# Nanobody mutations against a MafI family immunity protein

Target, a MafI family immunity protein from Bacillota: MNMDIILDIAKRIKLPTKDIELIGEYLEYREWGIAFEVLCSAIEYDKIQISLVDYSEIKQIGEYMEMDKELWEVFKI

Starting nanobody binder, numbered sequentially: QVQLQESGGGLVQSGGSLRLSCAASRNINILFIMGWYRQAPGNQRELVASITKYRIASYVDSVKGRFTISRDIAENTVYLQMNSLNPEDTAVYYCKGHERRINGVDEYWGKGTQVTVSS

Here is the predicted structure of the unmutated complex.
Amino acid sequence: MNMDIILDIAKRIKLPTKDIELIGEYLEYREWGIAFEVLCSAIEYDKIQISLVDYSEIKQIGEYMEMDKELWEVFKI
Amino acid sequence: QVQLQESGGGLVQSGGSLRLSCAASRNINILFIMGWYRQAPGNQRELVASITKYRIASYVDSVKGRFTISRDIAENTVYLQMNSLNPEDTAVYYCKGHERRINGVDEYWGKGTQVTVSS
């Protein structure tokens, strides 16, 4: 799986510019888990509206990386 | 505003261990990511280890198996346990934290602590 998808999702759902920059920085370090947590925490904290398709992609990424499902299960779709 | 203060650096022989501490001036639960960076003379500052408030830890390849990052909420501190040190670990080590804010994040840096590993 290409982890640039994390940045693509962040831009598509219009995360704040500082969050997008932070995600990009962690992806450059190959810190994909932290980049994913920035994405998830921004969605939860700012209550960003996402579609069911967006949620499904985020869930798939989290499961692929074997991350804690509470990172994305807190979203209310 | 959050102030971060590193401690625990020093001189150690190759193969030795050090434990760095990063104390925060406010409850570290407001810092959803904290991490350690290092900068050797003539190099760019580089990531070493990160930990989230959900305690997901990550490490760069050069320190995996030797370094451990941890959070202590009761002491309001993040630690970096450094084992099996070698001269290539010599650097100034900086603590960094990110505070989640509406529409973004704030970034805070410590002043750094010197780690010197002699052969």
């Amino acid at each position: 799986m290409n982890m640039d998808i994390i940045l693509d999702i962040a831009k598509r759902i219009k995360l704040p510019t500082k969050d997008i920059e932070l995600i990009g920085e962690y992806l450059e370090y190959r810190e994909w888990g932290i980049a994913f947590e920035v994405l998830c925490s921004a969605i939860e904290y700012d209550k960003i509206q996402i579609s069911l398709v967006d949620y499904s992609e985020i869930k798939q990424i989290g499961e692929y990386m074997e991350m804690d499902k509470e990172l994305w299960e807190v979203f209310k779709i | 505003q959050v102030q971060l203060q590193e401690s625990g650096g020093g001189l150690v022989q190759s193969g030795g261990s050090l434990r760095l501490s990063c104390a925060a001036s406010r409850n570290i639960n407001i810092l959803f990511i904290m991490g350690w960076y290092r900068q050797a003379p003539g190099n760019q500052r580089e990531l070493v280890a990160s930990i989230t408030k959900y305690r997901i830890a990550s490490y760069v390849d050069s320190v995996k198996g030797r370094f451990t990052i941890s959070r202590d909420i009761a002491e309001n501190t993040v630690y970096l346990q450094m084992n099996s040190l070698n001269p290539e670990d010599t650097a100034v080590y900086y603590c960094k934290g990110h505070e989640r804010r509406i529409n973004g994040v704030d970034e805070y840096w410590g002043k750094g602590t010197q780690v010197t590993v002699s052969s």

All structures and changes in binding here are predictions, not measurements.

## T52S + R100S

Does T52S + R100S leave the binder better or worse than the baseline, the best design so far? Worse, by prediction, so the starting design stays. In the baseline, CDR2's T52 hydrogen-bonds to target E37, while CDR3's R100 salt-bridges target D19, hydrogen-bonds to S41 and the V38 backbone, and lies against Y45. The variant cannot be placed reliably, though serine probably lacks arginine's reach.

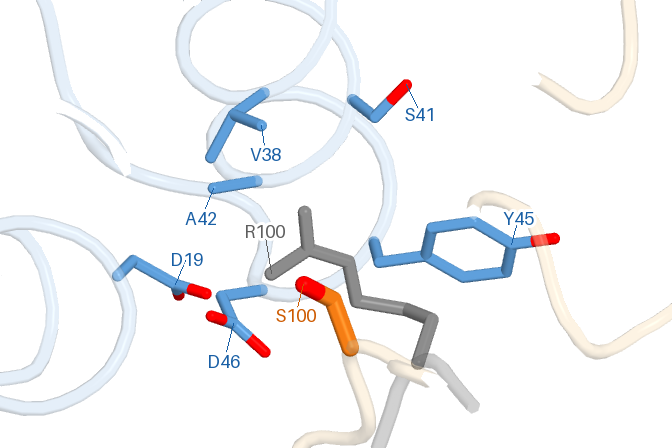
Binder R100S near target D19, S41 and Y45, with the old side chain gray, the new orange and target residues blue. The close-ups each come from a single predicted structure, whose polar contacts are dashed; a bond that most other predictions lack is treated as absent in the text.

## I56R + V105I

How would binding shift with I56R + V105I? It would probably strengthen, making this the baseline. In CDR2, I56 only grazes the target, whereas R56 salt-bridges target E37 and rests on G33 and M67. In CDR3, I105 firms up a marginal contact with target D19. Either may contribute.

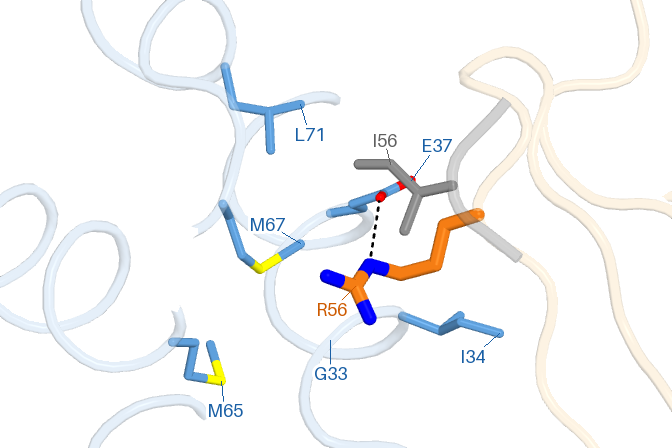
Binder I56R near target G33, E37 and M67.

## H98Y + N103G

Does H98Y + N103G weaken the interaction? No, the predicted interaction tightens greatly, and both CDR3 mutations are kept. Y98 meets target L22 as histidine did, and G103 retains the backbone hydrogen bond to target D46. Binder F32 gains contact with target L22, and R56 with target I34. Flexible glycine may help the loop settle, but these modest changes hardly explain the gain.

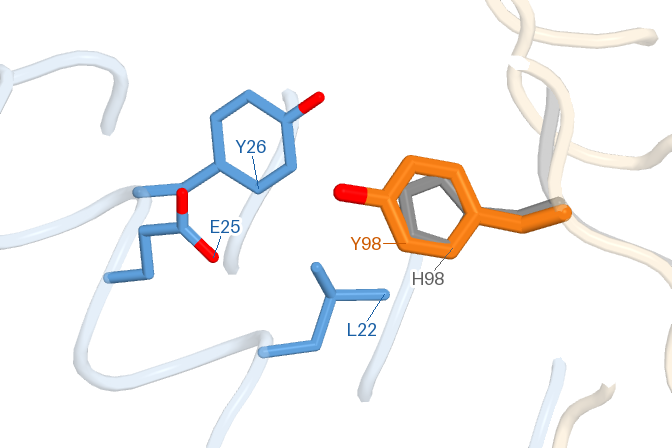
Binder H98Y near target L22, E25 and Y26.

## F32R + R101H + G104R

What does F32R + R101H + G104R do to affinity? It sharply reduces predicted affinity, so the baseline stands. No dependable complex emerges. CDR1's F32 rests on target L22, a greasy partner that probably suits arginine poorly. The replaced CDR3 residues only skim the target, R101 at Y45 and D46, and G104 at P16.

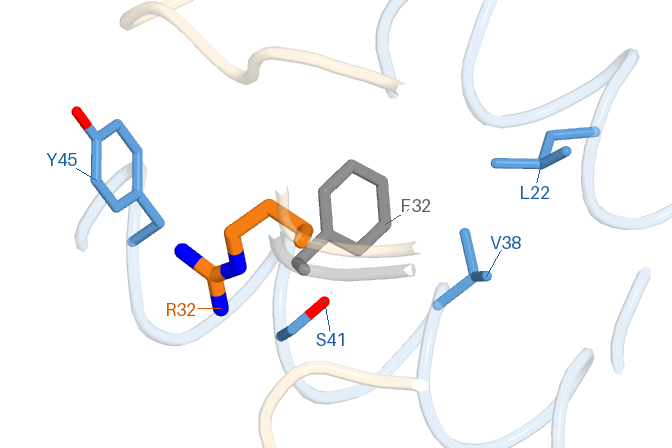
Binder F32R near target L22, V38 and S41.

## R56S + E107D

Is R56S + E107D harmful or helpful? Neither, the prediction suggests, and it is not adopted. S56 trades arginine's packing and salt bridge for a hydrogen bond to target E37. The shorter D107 loses CDR3's salt bridge to target K18. A new backbone hydrogen bond from framework L47 to target Y29 may compensate.

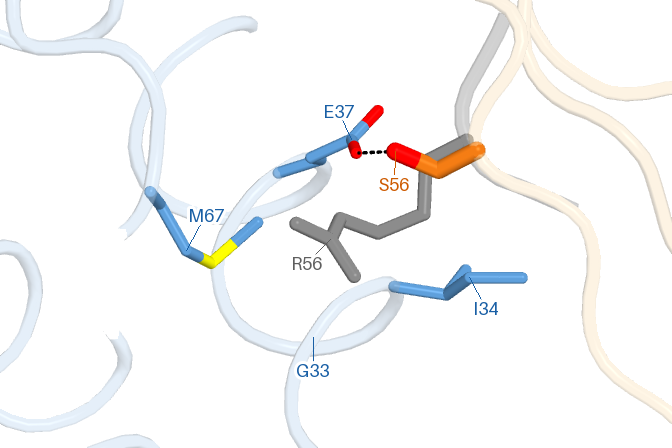
Binder R56S near target I34 and E37.

## T52Q + Y59K + Y98D

Is T52Q + Y59K + Y98D predicted to bind better? No, far worse, and it is dropped. Its placement is uncertain. Glutamine may crowd T52's spot against target I34 and E37, while aspartate replaces the ring beside hydrophobic target L22 with a charge. CDR2's Y59 only brushes target E31 in the baseline.

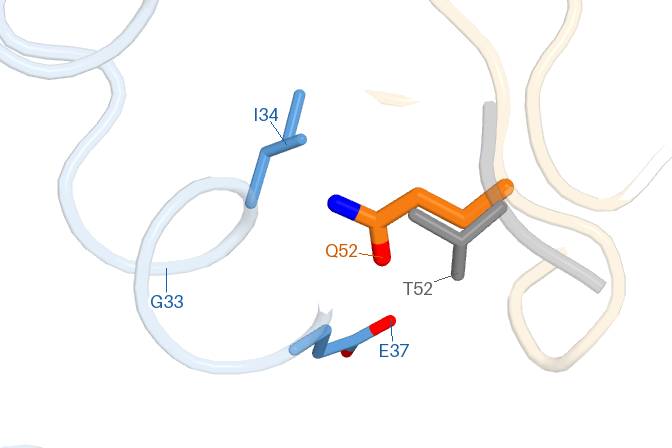
Binder T52Q near target I34 and E37.

## F32L + Y54R

Does F32L + Y54R leave the binder holding the target more or less tightly? More tightly, as modelled, and it becomes the baseline. Binder position 32 switches from target L22 to V38 and S41. In CDR2, R54 keeps tyrosine's contact with target L71 and adds a salt bridge to D68, using both its hydrocarbon stem and charged tip. Binder D106 also pairs with target K18.

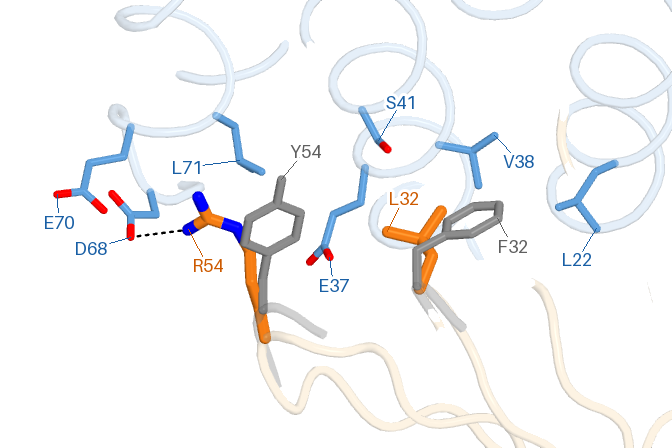
Binder Y54R and F32L near target V38, S41, D68 and L71.

## S58K + I102M

How would binding respond to S58K + I102M? It would likely weaken, so neither is kept. In CDR2, K58 adds a salt bridge to serine's partner, target E31. In CDR3, M102 extends from target Y45 to D46. Binder L47 loses target Y26, but otherwise the contacts leave the decline unexplained.

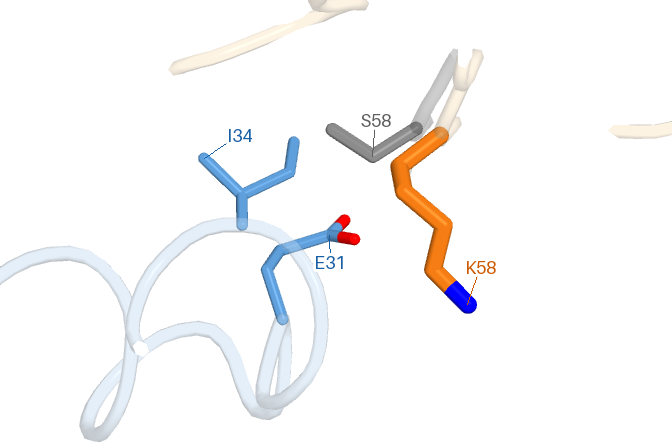
Binder S58K near target E31 and I34.

## L31F + R55G + I102L

Does L31F + R55G + I102L weaken the interaction? No, it is predicted to tighten, and all three carry forward. L102 contacts target Y45 and D46, where isoleucine packs only against Y45. Binder positions 31 (CDR1) and 55 (CDR2) have no stable target contact before or after, though they might influence loop shape.

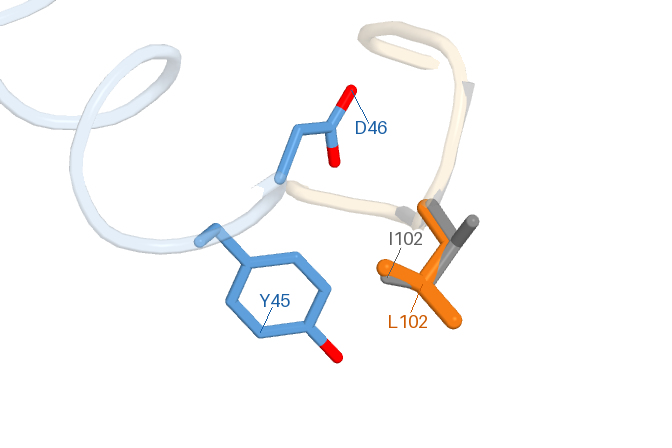
Binder I102L near target Y45 and D46.

## I33L + S58A

What does I33L + S58A do to affinity? Predicted affinity holds about level, and the baseline stays. CDR1's L33 keeps target Y26 and I34 and adds L22, while A58 sits on target E31 as serine does. Losses, including binder L32's contact with target S41, may offset the gain.

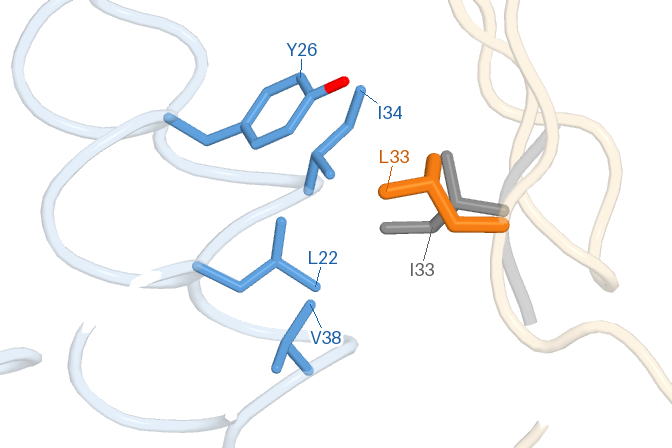
Binder I33L near target L22, Y26 and I34.

## T52H + R56K

Is T52H + R56K harmful or helpful? Harmful in the prediction, so it is discarded. H52 still hydrogen-bonds to target E37 but loses I34. K56 loses the salt bridge to target E37 and merely grazes G33. Keeping the charge does not guarantee keeping the geometry.

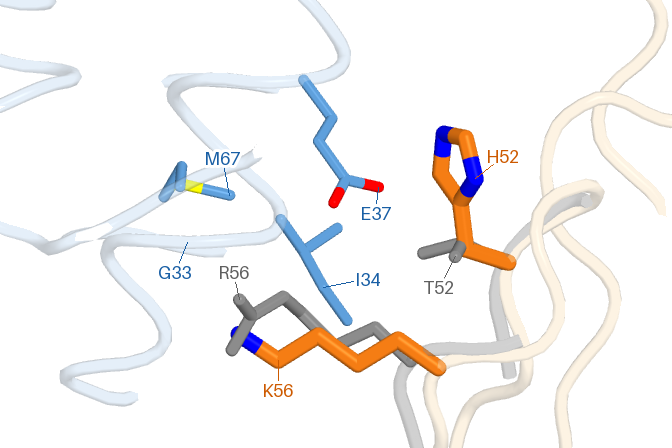
Binder R56K and T52H near target G33, I34 and E37.

## L32I + S50R

Is L32I + S50R the better binder? No, it is predicted to be far worse and is set aside. I32 nearly loses target V38 and S41. In CDR2, R50 gains a salt bridge to target E25 but sacrifices serine's hydrogen bond to Y26. Binder L47 and V60 also lose contacts around target Y26 and Y29, suggesting that arginine's bulk pushes the surfaces apart.

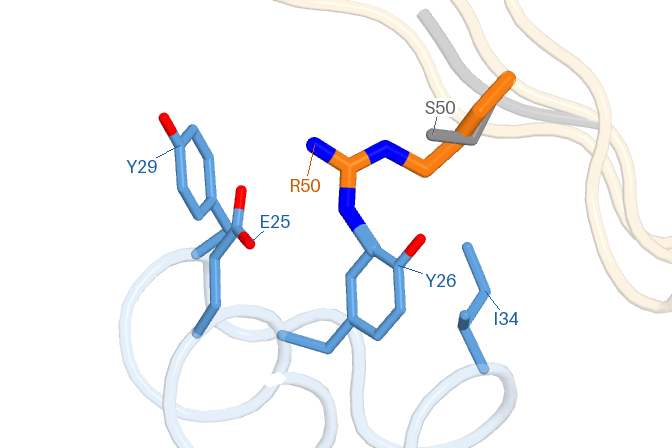
Binder S50R near target E25, Y26 and Y29.

## R100M + L102W

Does R100M + L102W bind more or less strongly than the baseline? Less strongly, by prediction, so the baseline remains. M100 preserves packing on target S41, A42 and Y45, but loses arginine's hydrogen bonds and D19 salt bridge. W102, though larger than leucine, scarcely reaches target Y45 and D46. Binder R56 also loses its salt bridge.

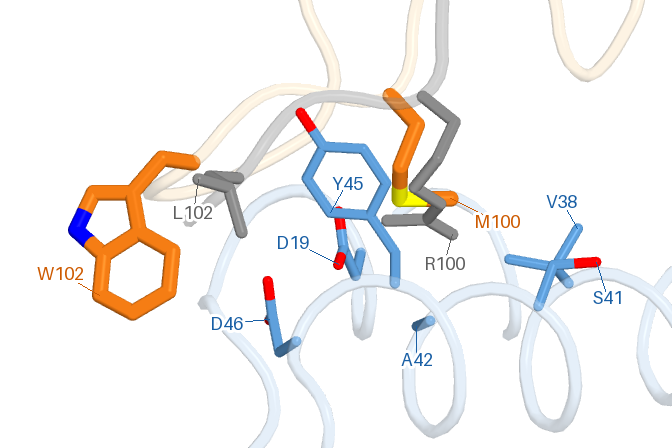
Binder R100M and L102W near target D19, S41, Y45 and D46.

## R100N + L102Y

How would R100N + L102Y shift binding? It would likely weaken, and neither mutation stays. Of arginine's target partners, N100 retains only Y45, while Y102 keeps target D46 but loses Y45. Asparagine is polar, but probably too short and lacking the charge to stand in for arginine.

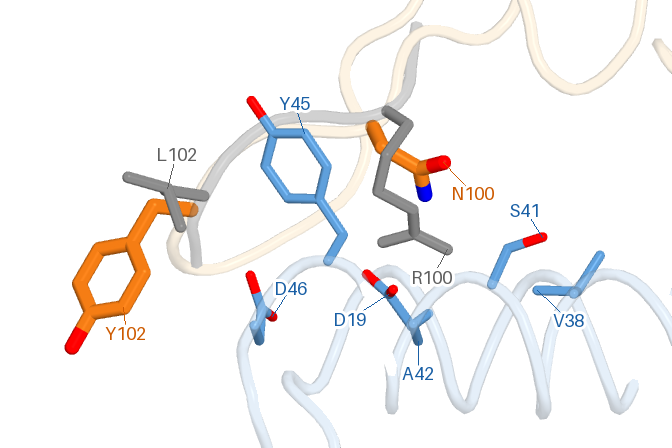
Binder R100N and L102Y near target D19, Y45 and D46.

## A57L + S58A

Does A57L + S58A weaken the interaction? No, the modelled interaction tightens, giving a new baseline. L57 brushes target E31, where alanine has no stable contact, and A58 keeps serine's packing there. Binder R54 and R56 both gain packing on target E37. Since S58A brings no net gain alongside I33L, L57 may be helping to seat CDR2.

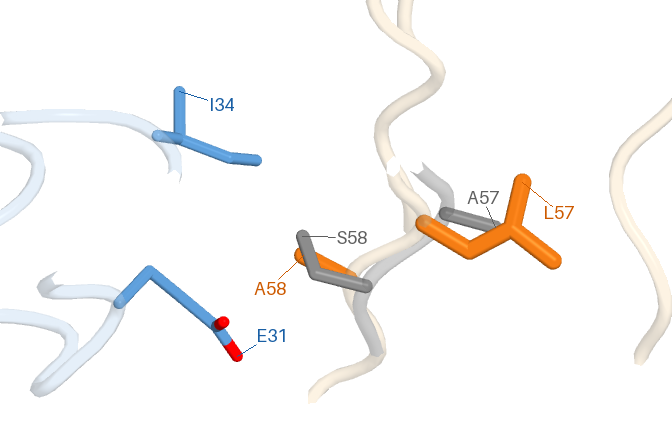
Binder S58A and A57L near target E31 and I34.

## I33Y + R56I

What does I33Y + R56I do to affinity? It lowers predicted affinity steeply and is rejected. Y33 adds a hydrogen bond to target Y26 and contact with L22, but binder L32 and R100 lose packing on target S41, perhaps through crowding. I56 gives up the salt bridge to target E37 and most of arginine's packing.

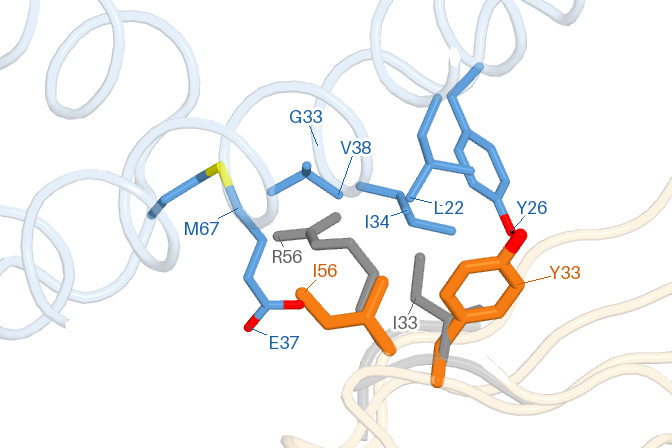
Binder R56I and I33Y near target L22, Y26 and E37.

## R54V + I105N

Is R54V + I105N harmful or helpful? Very harmful, by prediction, so the baseline holds. Short, neutral V54 loses target L71 and the D68 salt bridge. N105 hydrogen-bonds to target K18 and D19 but forfeits isoleucine's packing on D19 and L22. Those polar contacts apparently cannot cover the combined losses.

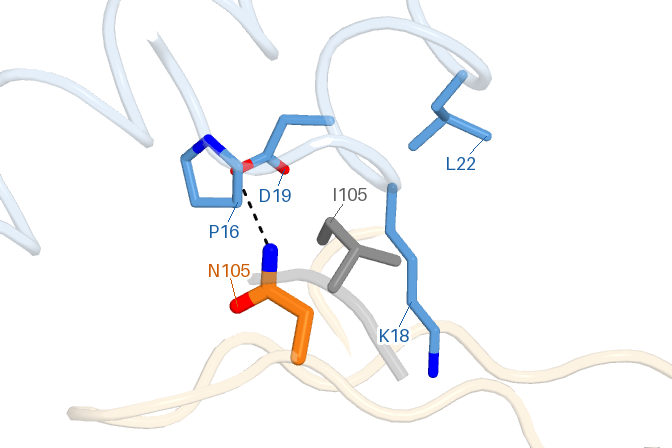
Binder I105N near target K18, D19 and L22.

## L32Y + Y98V

Is L32Y + Y98V expected to bind better? No, worse, and it is not retained. Y32 keeps leucine's target partners and adds hydrogen bonds to the E37 and V38 backbone, but the smaller V98 almost loses target L22. That lost cover may outweigh the new bonds.

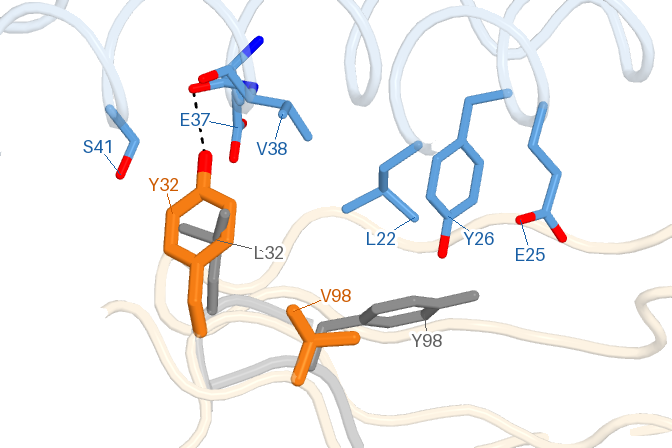
Binder L32Y and Y98V near target L22, E37 and V38.

## What this target favors

The best design, from the A57L + S58A variant, has a confidently modelled interface and is predicted to bind far better than the start.

Its sequence: QVQLQESGGGLVQSGGSLRLSCAASRNINIFLIMGWYRQAPGNQRELVASITKRGRLAYVDSVKGRFTISRDIAENTVYLQMNSLNPEDTAVYYCKGYERRLGGIDEYWGKGTQVTVSS

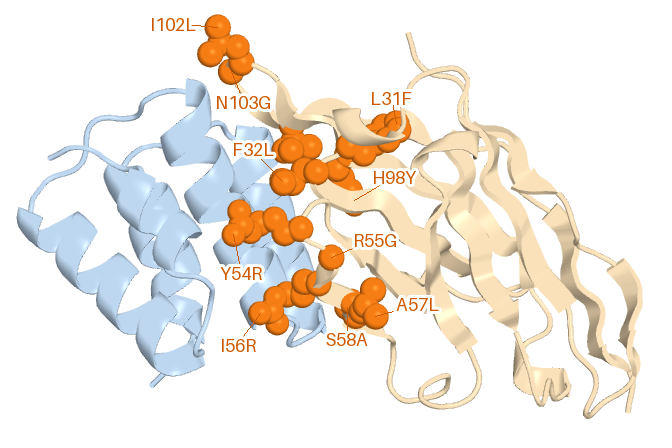
The final complex, target pale blue and binder pale orange, with side chains that differ from the start as orange spheres.

Because mutations come in groups, preferences at single positions are inferences. The predictions favor binder arginines at 54, 56 and 100, pairing with target D68, E37 and D19 while also packing against the surface. R100 has the richest network, whereas serine appears tolerable at 56.

They also favor nonpolar contact: binder L32 on target V38, I33 on Y26, Y98 and I105 on L22, and L102 on Y45. Small polar side chains suit binder positions 50 and 52, hydrogen-bonding to target Y26 and E37. Alanine suffices at 58, and glycine at 103 preserves the backbone bond to target D46.

The predictions discourage replacing R100, shrinking Y98, putting charges at 32 or 98, enlarging 50 or 52, and placing aromatic rings at 102. An added salt bridge or hydrogen bond appears to be a poor bargain when neighboring packing is lost.